# Paired mutations in an antibody Fv designed against CutA

Target, divalent-cation tolerance protein CutA from Mariprofundus erugo: MAHISIIQTTLGSPDDAEKITTALLDEHLAACVQTSGPIISSYRWQGNIDNSREWRLTIKTTEANCPAVVSWLEAHHPYQTPEIIWQSLGCTDAYAAWCHDSVRQEQGE

Starting Fv: VH: QVQLQQSGPGLVKPSGTLSLTCAVSGASLSIVSYLSWVRQSPGRGLEWIGGIYVDGKAKYSPSLKSRVTMSVDQPKNQFSLHLTSVTAADTAVYYCARQHGVSEYWGQGTLVTVSS VL: DIQLTQSPSSLSVSVGDRVTITCRASQAIYKFLAWYQQKPGKAPKLLLYAASYLQSGVPSRFSGSGSGTDFTLTISSLQPEDFATYYCQHFYGLHFFGGGTKVEIK

Folding the sequences together gives this model.
């Protein structure tokens, strides 16, 4: 059974979502980054229920790359305490192969 | 082939500053490259010193944080370690490493001796 | 800070033996663990990344398992070139190493 990793985070603007998407794809850390939004996030903050508009990134990558993506997001996310969550999911063999090929880096880089 | 070449003095006086540079060939330092330094005292295990991304985002070992800085010279494809106020306890072989996704390459190691 | 405890600290083994080395994290670290091999006078060599993923060029006799706090490096049939010291490292936040496991010829 083939597996990939899904990593999710949210951002306060579509521009930030695009910057992160470009960084991950251009550097071959992710096979696919899906942006959805705007979404409404509701949470308790400083004693009140707050609502904010956000954009969700769903990042598809290999299980091997998942720690590098998570570490990079934590270092570069614009929020002080960002949502960075991940999961290993079963997938078809063809999709797993496509993901592995998409994050494959050439020898010497 | 990616190679990391270390340079810097192998002898440093007590209370001085240890300075090492790691030059990378065969790959560019990109915004996702994680650049680190590790040391190993004679006959002892590996000790992580710190790591940095090209935009200056860094973390350092808590035991060294007050004395250590790292920097990246992206145009020169180099990154550096500075450790101040050295003592004999800082005598070690120092290694640089570059991680880019799952790829990781190490420098050759530099023995730095802290002695009068 | 997350502490990594490796066991055993040393092993005396023969060529062909199955070798198992463990690394225990003081708190859960998911799969953010790497395994390194180091021979005297050489830089460490990354064997496994993300607990179980073999680096290019690493022989298939090396395998890794674990998630959370308990991790294992296995060498299914030890070869002469495998006598070395092995380190685990977690690589989220602070990248501390375990204390090492020296694998020696019996």
């Amino acid at each position: 059974m083939a597996h990939i990793s899904i990593i999710q985070t949210t951002l306060g603007s579509p521009d930030d979502a695009e910057k992160i998407t470009t960084a991950l794809l251009d550097e071959h850390l992710a096979a696919c980054v899906q942006t959805s939004g705007p979404i409404i996030s509701s949470y308790r903050w400083q004693g009140n229920i707050d609502n904010s508009r956000e954009w969700r990134l769903t990042i598809k990558t290999t299980e091997a790359n998942c720690p590098a993506v998570v570490s990079w997001l934590e270092a570069h996310h614009p929020y002080q305490t960002p949502e960075i969550i991940w999961q290993s999911l079963g997938c078809t063999d063809a999709y797993a192969a496509w993901c592995h090929d998409s994050v494959r880096q050439e020898q010497g880089e | 082939q990616v190679q990391l070449q270390q340079s810097g003095p192998g002898l440093v006086k007590p209370s001085g500053t240890l300075s090492l540079t790691c030059a990378v060939s065969g790959a560019s330092l990109s915004i996702v490259s994680y650049l680190s330094w590790v040391r190993q005292s004679p006959g002892r295990g590996l000790e992580w010193i710190g790591g940095i991304y090209v935009d200056g985002k860094a973390k350092y070992s808590p035991s060294l944080k007050s004395r250590v800085t790292m920097s990246v010279d992206q145009p020169k494809n180099q990154f550096s370690l500075h450790l101040t106020s050295v003592t004999a306890a800082d005598t070690a072989v120092y290694y640089c490493a570059r991680q880019h996704g799952v790829s990781e390459y190490w420098g050759q190691g530099t023995l730095v001796t802290v002695s009068s | 800070d997350i502490q990594l405890t490796q066991s055993p600290s040393s092993l005396s083994v023969s060529v062909g033996d199955r070798v198992t080395i463990t690394c225990r994290a003081s708190q859960a670290i998911y799969k953010f663990l790497a395994w390194y091999q180091q021979k005297p006078g050489k830089a460490p060599k990354l064997l496994l990344y993300a607990a179980s993923y073999l680096q290019s060029g690493v022989p298939s006799r090396f395998s890794g398992s674990g998630s959370g706090t308990d991790f294992t490096l296995t060498i299914s049939s030890l070869q002469p070139e495998d006598f070395a010291t092995y380190y685990c490292q977690h690589f989220y936040g602070l990248h501390f190493f375990g204390g090492g496991t020296k694998v020696e010829i019996k």

The site is largely helical. The heavy chain meets target Glu27, Leu29, Trp72 and His76, while the light chain covers Glu63, Pro67, Val70, Glu74 and the strand residue Trp86. Numbering is sequential along each chain. All structures, and all judgments of whether binding rises, falls or holds, are computed rather than measured.

## Step 1: heavy-chain His31, light-chain Arg53

Histidine goes in place of heavy-chain Ile31, which touches target Ala23 and hydrogen-bonds through its backbone to Trp72. Arginine goes in place of light-chain Tyr53, which hydrogen-bonds to target Glu63 and touches Ala64. Predicted binding is weaker than in the starting design, which remains the current lead. No reliable complex emerges to explain why.

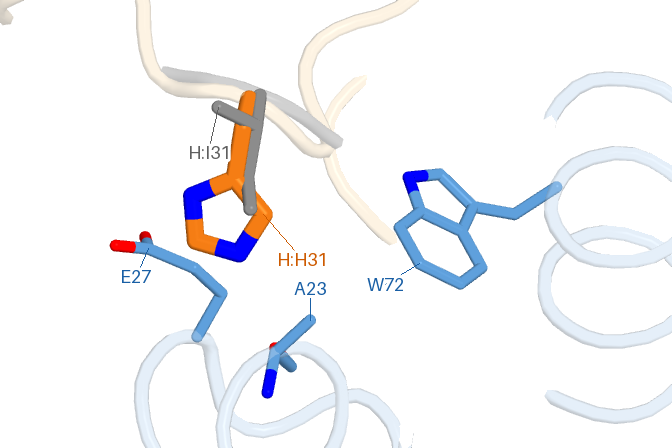
Histidine (orange) in place of heavy-chain Ile31 (gray), with target Ala23, Glu27 and Trp72 (blue). Throughout, dashed lines are the polar contacts of just the one model drawn; the text counts only contacts that most of the models share.

## Step 2: heavy-chain Val53 and Asn55

The heavy chain takes valine in place of Tyr53, which lies against target Trp72, Ala75 and His76, and asparagine in place of Asp55, which hydrogen-bonds to His76. The pair is predicted to reduce affinity sharply. Its placement is uncertain, but valine probably cannot cover what the ring does.

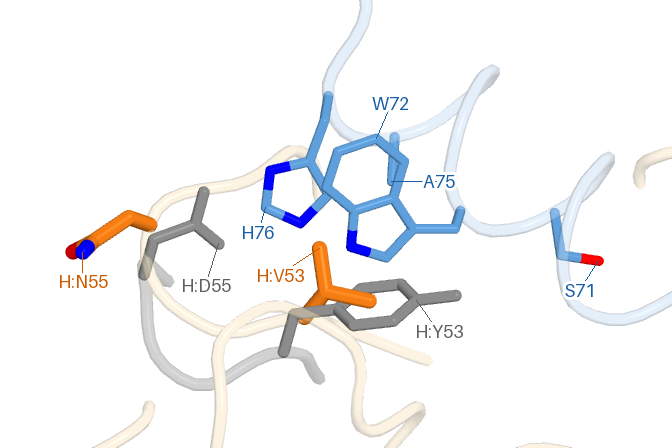
Heavy-chain Val53 and Asn55 mutations, with target Trp72, Ala75 and His76.

## Step 3: heavy-chain Arg100, light-chain Trp32

Arginine goes in place of heavy-chain His100, which grazes target Glu27 and Gln105, and tryptophan in place of light-chain Phe32, which covers target Pro67, Val70 and Trp86. This reads as a predicted gain for binding, and the variant becomes the current lead.

Arg100 hydrogen-bonds to target Gln105 and the backbone of Glu27 and His28, and rests against Leu29. Trp32 additionally reaches target Cys66. The Fv shifts: heavy-chain Tyr53 gains hydrogen bonds to target Ser71 and the Trp72 backbone, while light-chain Ala50 and Phe91 draw back from target Pro67. Arginine's reach and the broader indole ring may both help.

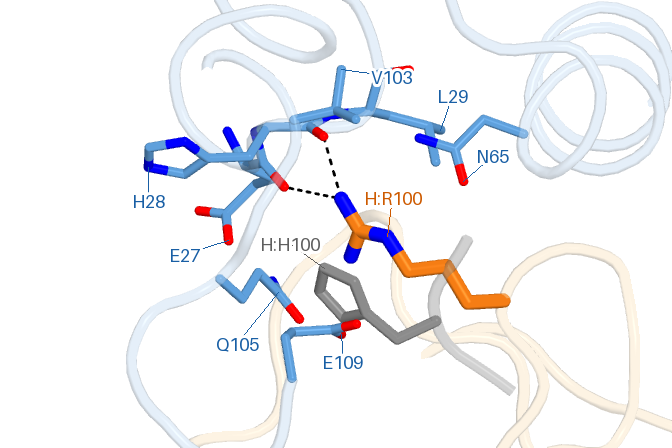
Heavy-chain Arg100 mutation, with target Glu27, His28 and Gln105 and the old binder overlaid on the new pose.

## Step 4: heavy-chain Tyr100, light-chain Phe32

This step puts tyrosine in place of heavy-chain Arg100, the partner of target Glu27, His28 and Gln105, and phenylalanine in place of light-chain Trp32, which covers the patch around target Pro67. The result is a large predicted affinity loss, with no dependable structure. Both sets of newly gained contacts plausibly suffer.

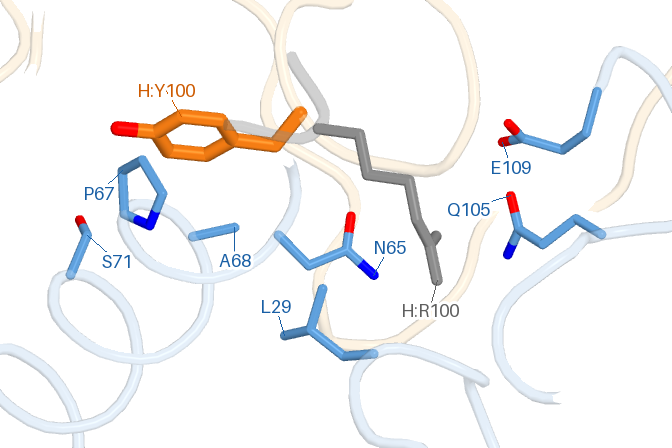
Heavy-chain Tyr100 mutation overlaid on the earlier pose, with target Leu29, Asn65 and Gln105.

## Step 5: heavy-chain Leu55, light-chain Asn53

Leucine goes in place of heavy-chain Asp55 and asparagine in place of light-chain Tyr53, replacing hydrogen-bond partners of target His76 and Glu63, respectively. With these mutations, the Fv is expected to bind far worse. The geometry is unresolved, but leucine's side chain cannot hydrogen-bond, and asparagine may fall short of Glu63.

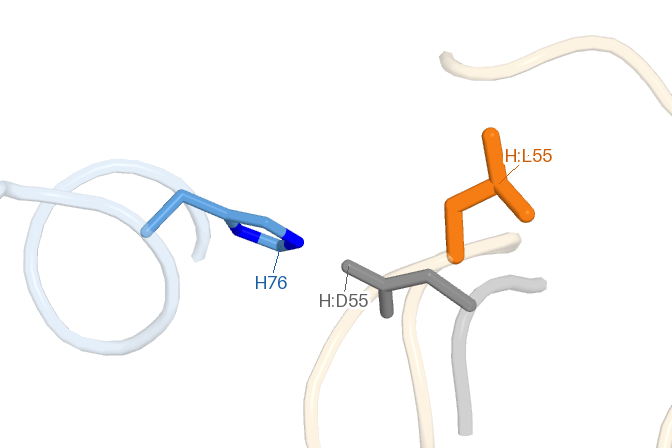
Heavy-chain Leu55 mutation overlaid on the earlier pose, with target His76.

## Step 6: heavy-chain Asn55 and Leu99

The heavy chain receives asparagine in place of Asp55, bonded to target His76, and leucine in place of Gln99, which has no stable target contact. Predicted binding goes down steeply, and the orientation is unclear. His76 may prefer a charged partner, or Leu99 may disturb its loop.

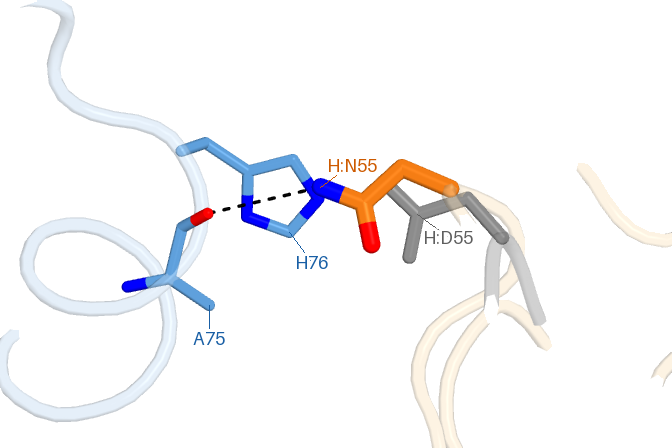
Heavy-chain Asn55 mutation, with target Ala75 and His76.

## Step 7: heavy-chain Leu27 and His53

Leucine goes in place of heavy-chain Ala27, which lacks a steady target partner, and histidine in place of heavy-chain Tyr53, which engages target Ser71, Trp72, Ala75 and His76. Modelled binding is much weaker than in the current lead. No trustworthy complex results, though a smaller, more polar ring may cover this helix poorly.

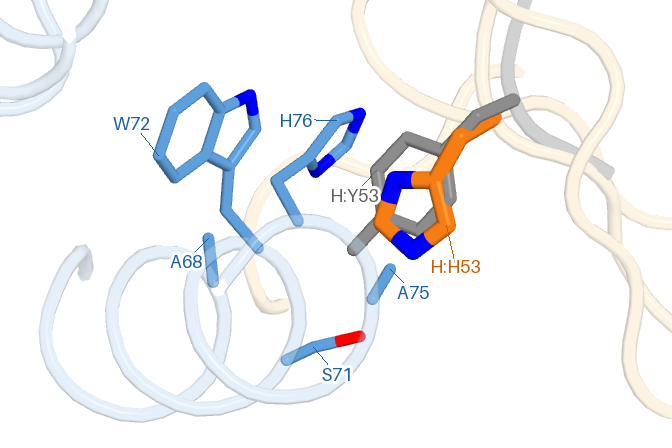
Heavy-chain His53 mutation, with target Ser71, Trp72, Ala75 and His76.

## Step 8: heavy-chain Tyr30 and Tyr57

Tyrosine goes in place of both heavy-chain Ser30, which hydrogen-bonds to target Glu27, and heavy-chain Lys57, which hydrogen-bonds to the target's Ala75 backbone. The change is computed to be strongly affinity-reducing. The new contacts cannot be assigned, but bulky rings may fit these polar positions badly.

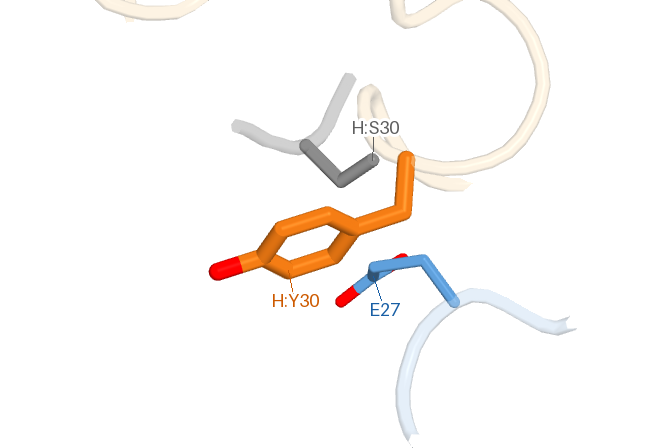
Heavy-chain Tyr30 mutation overlaid on the earlier pose, with target Glu27.

## Step 9: heavy-chain Ser100, light-chain Tyr32

This variant has serine in place of heavy-chain Arg100, which bridges target Glu27 and Gln105, and tyrosine in place of light-chain Trp32, which spans target Cys66, Pro67, Val70 and Trp86. It amounts to a large predicted loss, without a settled arrangement. Serine is probably too short to form arginine's bonds.

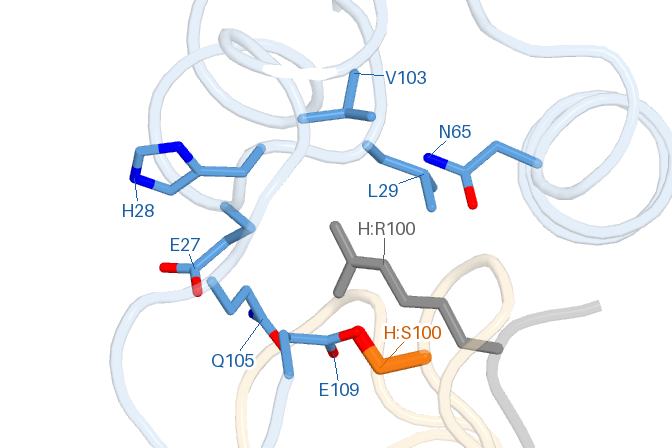
Heavy-chain Ser100 mutation overlaid on the earlier pose, with target Glu27, His28 and Gln105.

## Step 10: heavy-chain Tyr100, light-chain His30

Tyrosine goes in place of heavy-chain Arg100, beside target Glu27 and Gln105. Histidine goes in place of light-chain Tyr30, which touches target Trp86 and hydrogen-bonds to the Ser88 backbone. Predicted affinity falls heavily, and the Fv cannot be placed reliably. The parallel with step 4 casts suspicion on Tyr100 without isolating it.

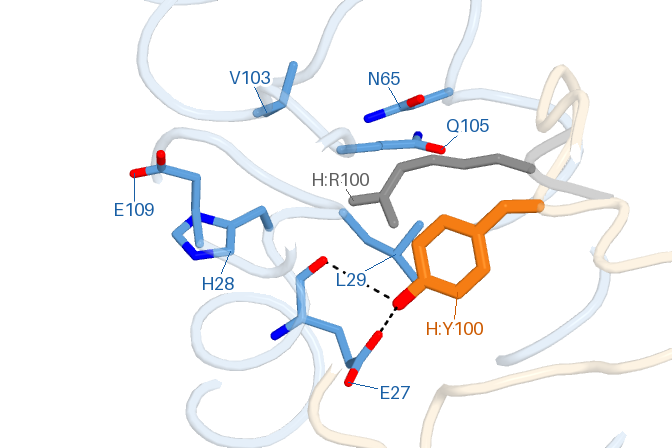
Heavy-chain Tyr100 mutation, with target Glu27, Leu29 and Gln105.

## Step 11: heavy-chain Val26 and Tyr55

The heavy chain takes valine in place of Gly26, which brushes target Gln107 and Gly108, and tyrosine in place of Asp55, the partner of target His76. So modified, the Fv is expected to bind much worse. With no clear structure, a lost carboxylate and a strained loop both remain possible causes.

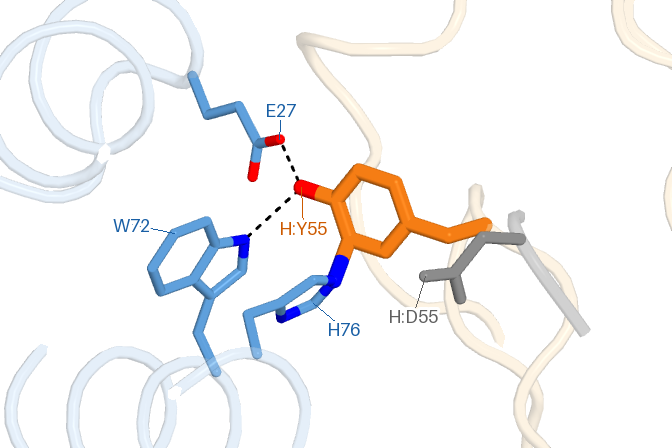
Heavy-chain Tyr55 mutation, with target Glu27, Trp72 and His76.

## Step 12: heavy-chain Met32, light-chain Asp53

Methionine goes in place of heavy-chain Val32, nestled among target Glu27, Leu29 and Trp72, and aspartate in place of light-chain Tyr53, bonded to target Glu63. Computed binding drops sharply, leaving the interface undefined. Methionine may crowd its niche, and aspartate may repel Glu63.

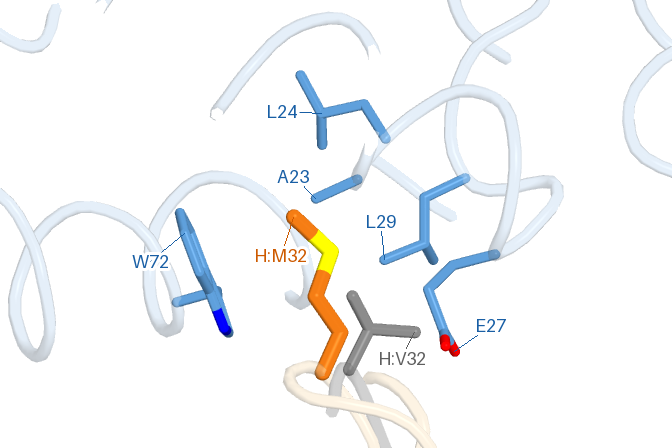
Heavy-chain Met32 mutation, with target Glu27, Leu29 and Trp72.

## Step 13: heavy-chain Asp33, light-chain Val91

Aspartate goes in place of heavy-chain Ser33, which has no persistent target contact, and valine in place of light-chain Phe91, which skims target Pro67. Predicted binding is much stronger than in the current lead, and both mutations are carried forward.

Val91 sits against target Pro67, while Asp33 finds no steady partner. Heavy-chain Arg100 trades its bond to the target's Glu27 backbone for a salt bridge with that side chain. Heavy-chain Val102 touches target Ala64 and hydrogen-bonds through its backbone to Asn65, though heavy-chain Tyr53 loses its bond to target Ser71. The compact valine may let the loops settle closer, but Asp33 could contribute indirectly.

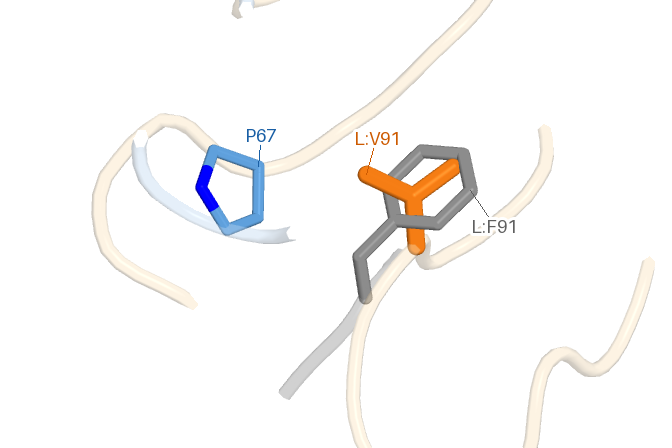
Light-chain Val91 mutation, with target Pro67.

## Step 14: light-chain Phe32 and Phe91

Phenylalanine goes in place of both light-chain Trp32 and Val91, which meet target Pro67. This registers as a large loss for predicted binding. Phe32 misses target Cys66, and Phe91 only grazes Ser71. Despite some regained light-chain contacts, hydrogen bonds to target Trp72, Ala75 and Glu74 disappear, suggesting that the fit around Pro67 affects the wider interface.

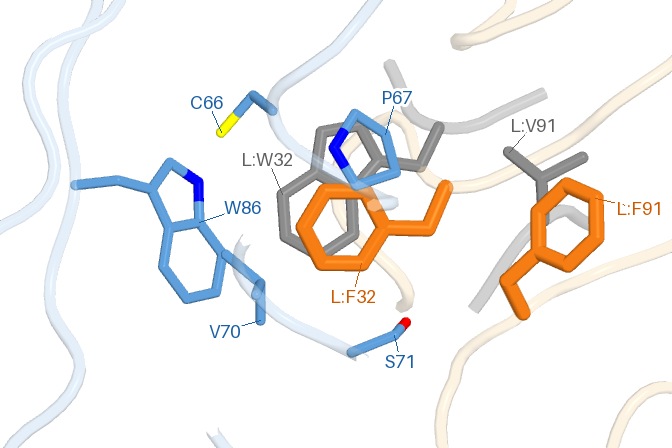
Light-chain Phe32 and Phe91 mutations, with target Cys66, Pro67, Ser71 and Trp86.

## Step 15: light-chain Gly30 and Tyr95

The light chain receives glycine in place of Tyr30, which leans on target Trp86, and tyrosine in place of His95, which lacks stable target contact. The outcome is a predicted affinity loss. Tyr95 hydrogen-bonds to target Ser71, but Gly30 leaves Trp86, light-chain Lys31 loses a salt bridge to target Glu63, and light-chain Trp32 parts from target Cys66. These losses apparently outweigh the new bond.

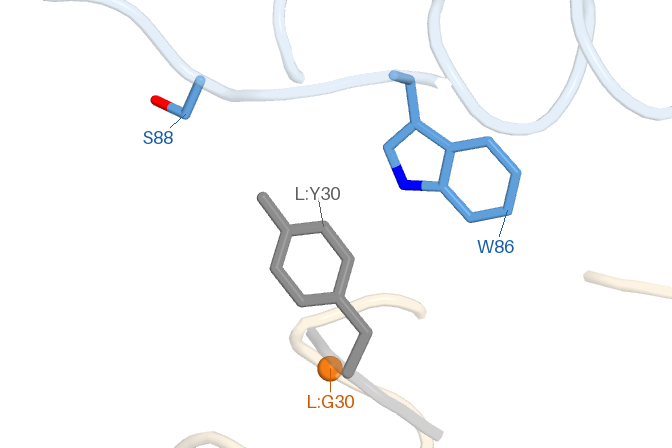
Light-chain Gly30 mutation, with target Trp86 and Ser88.

## Step 16: heavy-chain Phe34, light-chain Tyr94

Phenylalanine goes in place of heavy-chain Tyr34 and tyrosine in place of light-chain Leu94; neither original residue consistently touches the target. The variant is expected to bind better and becomes the current lead. The new residues also lack steady target contacts, and heavy-chain Tyr53 loses its bond to the target's Trp72 backbone, so the contacts do not explain the gain.

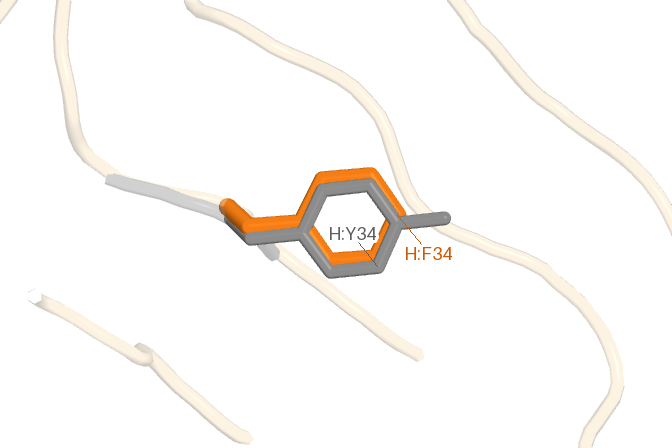
Phenylalanine in place of heavy-chain Tyr34, with no target residue near enough to draw.

## Step 17: heavy-chain Asp100, light-chain Asp91

Aspartate goes in place of both heavy-chain Arg100, salt-bridged to target Glu27, and light-chain Val91, set against target Pro67. Predicted binding goes far down, and no credible complex emerges. One carboxylate would probably repel Glu27, while the other would face a nonpolar ring.

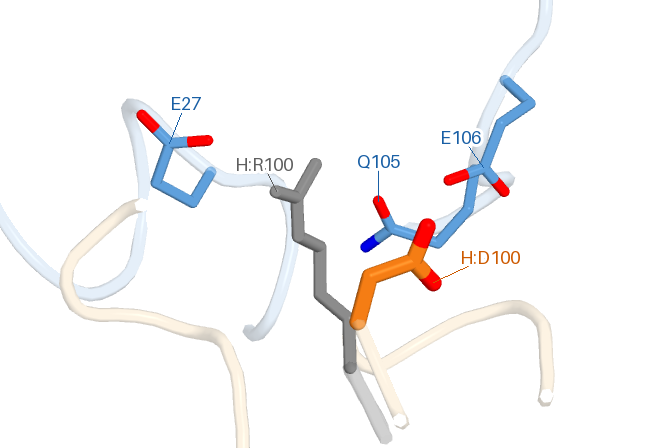
Heavy-chain Asp100 mutation overlaid on the earlier pose, with target Glu27, Gln105 and Glu106.

## The final design and what the target favors

The best design comes from step 16 and is predicted to bind far better than the start, with a confidently modelled interface. It carries heavy-chain Asp33, Phe34 and Arg100, and light-chain Trp32, Val91 and Tyr94.

Final Fv: VH: QVQLQQSGPGLVKPSGTLSLTCAVSGASLSIVDFLSWVRQSPGRGLEWIGGIYVDGKAKYSPSLKSRVTMSVDQPKNQFSLHLTSVTAADTAVYYCARQRGVSEYWGQGTLVTVSS VL: DIQLTQSPSSLSVSVGDRVTITCRASQAIYKWLAWYQQKPGKAPKLLLYAASYLQSGVPSRFSGSGSGTDFTLTISSLQPEDFATYYCQHVYGYHFFGGGTKVEIK

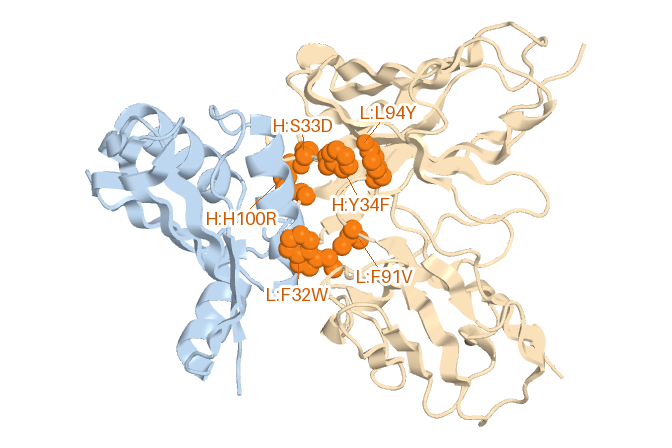
The final complex, with the target pale blue, the Fv pale orange and mutated side chains as orange spheres.

The predictions favor positive charges opposite the target's glutamates: heavy-chain Arg100 at Glu27, heavy-chain Arg98 at Glu106 and light-chain Lys31 at Glu63. On the nonpolar patch around target Pro67 and Trp86, they favor a broad light-chain Trp32 with a compact Val91 and an aromatic Tyr30. Around target Trp72 and His76, they favor keeping the heavy chain's small hydrophobic Val32, aromatic Tyr53 and hydrogen-bonding Asp55. Light-chain Tyr53 and Tyr92 meet target Glu63 and Glu74.

Because every mutation comes paired, these individual preferences remain inferences. The predictions argue against replacing heavy-chain Arg100 or Asp55, shrinking the contacting tyrosines or tryptophan, adding bulk at heavy-chain positions 30 and 32, and placing acidic side chains opposite target Glu27, Glu63 or Pro67.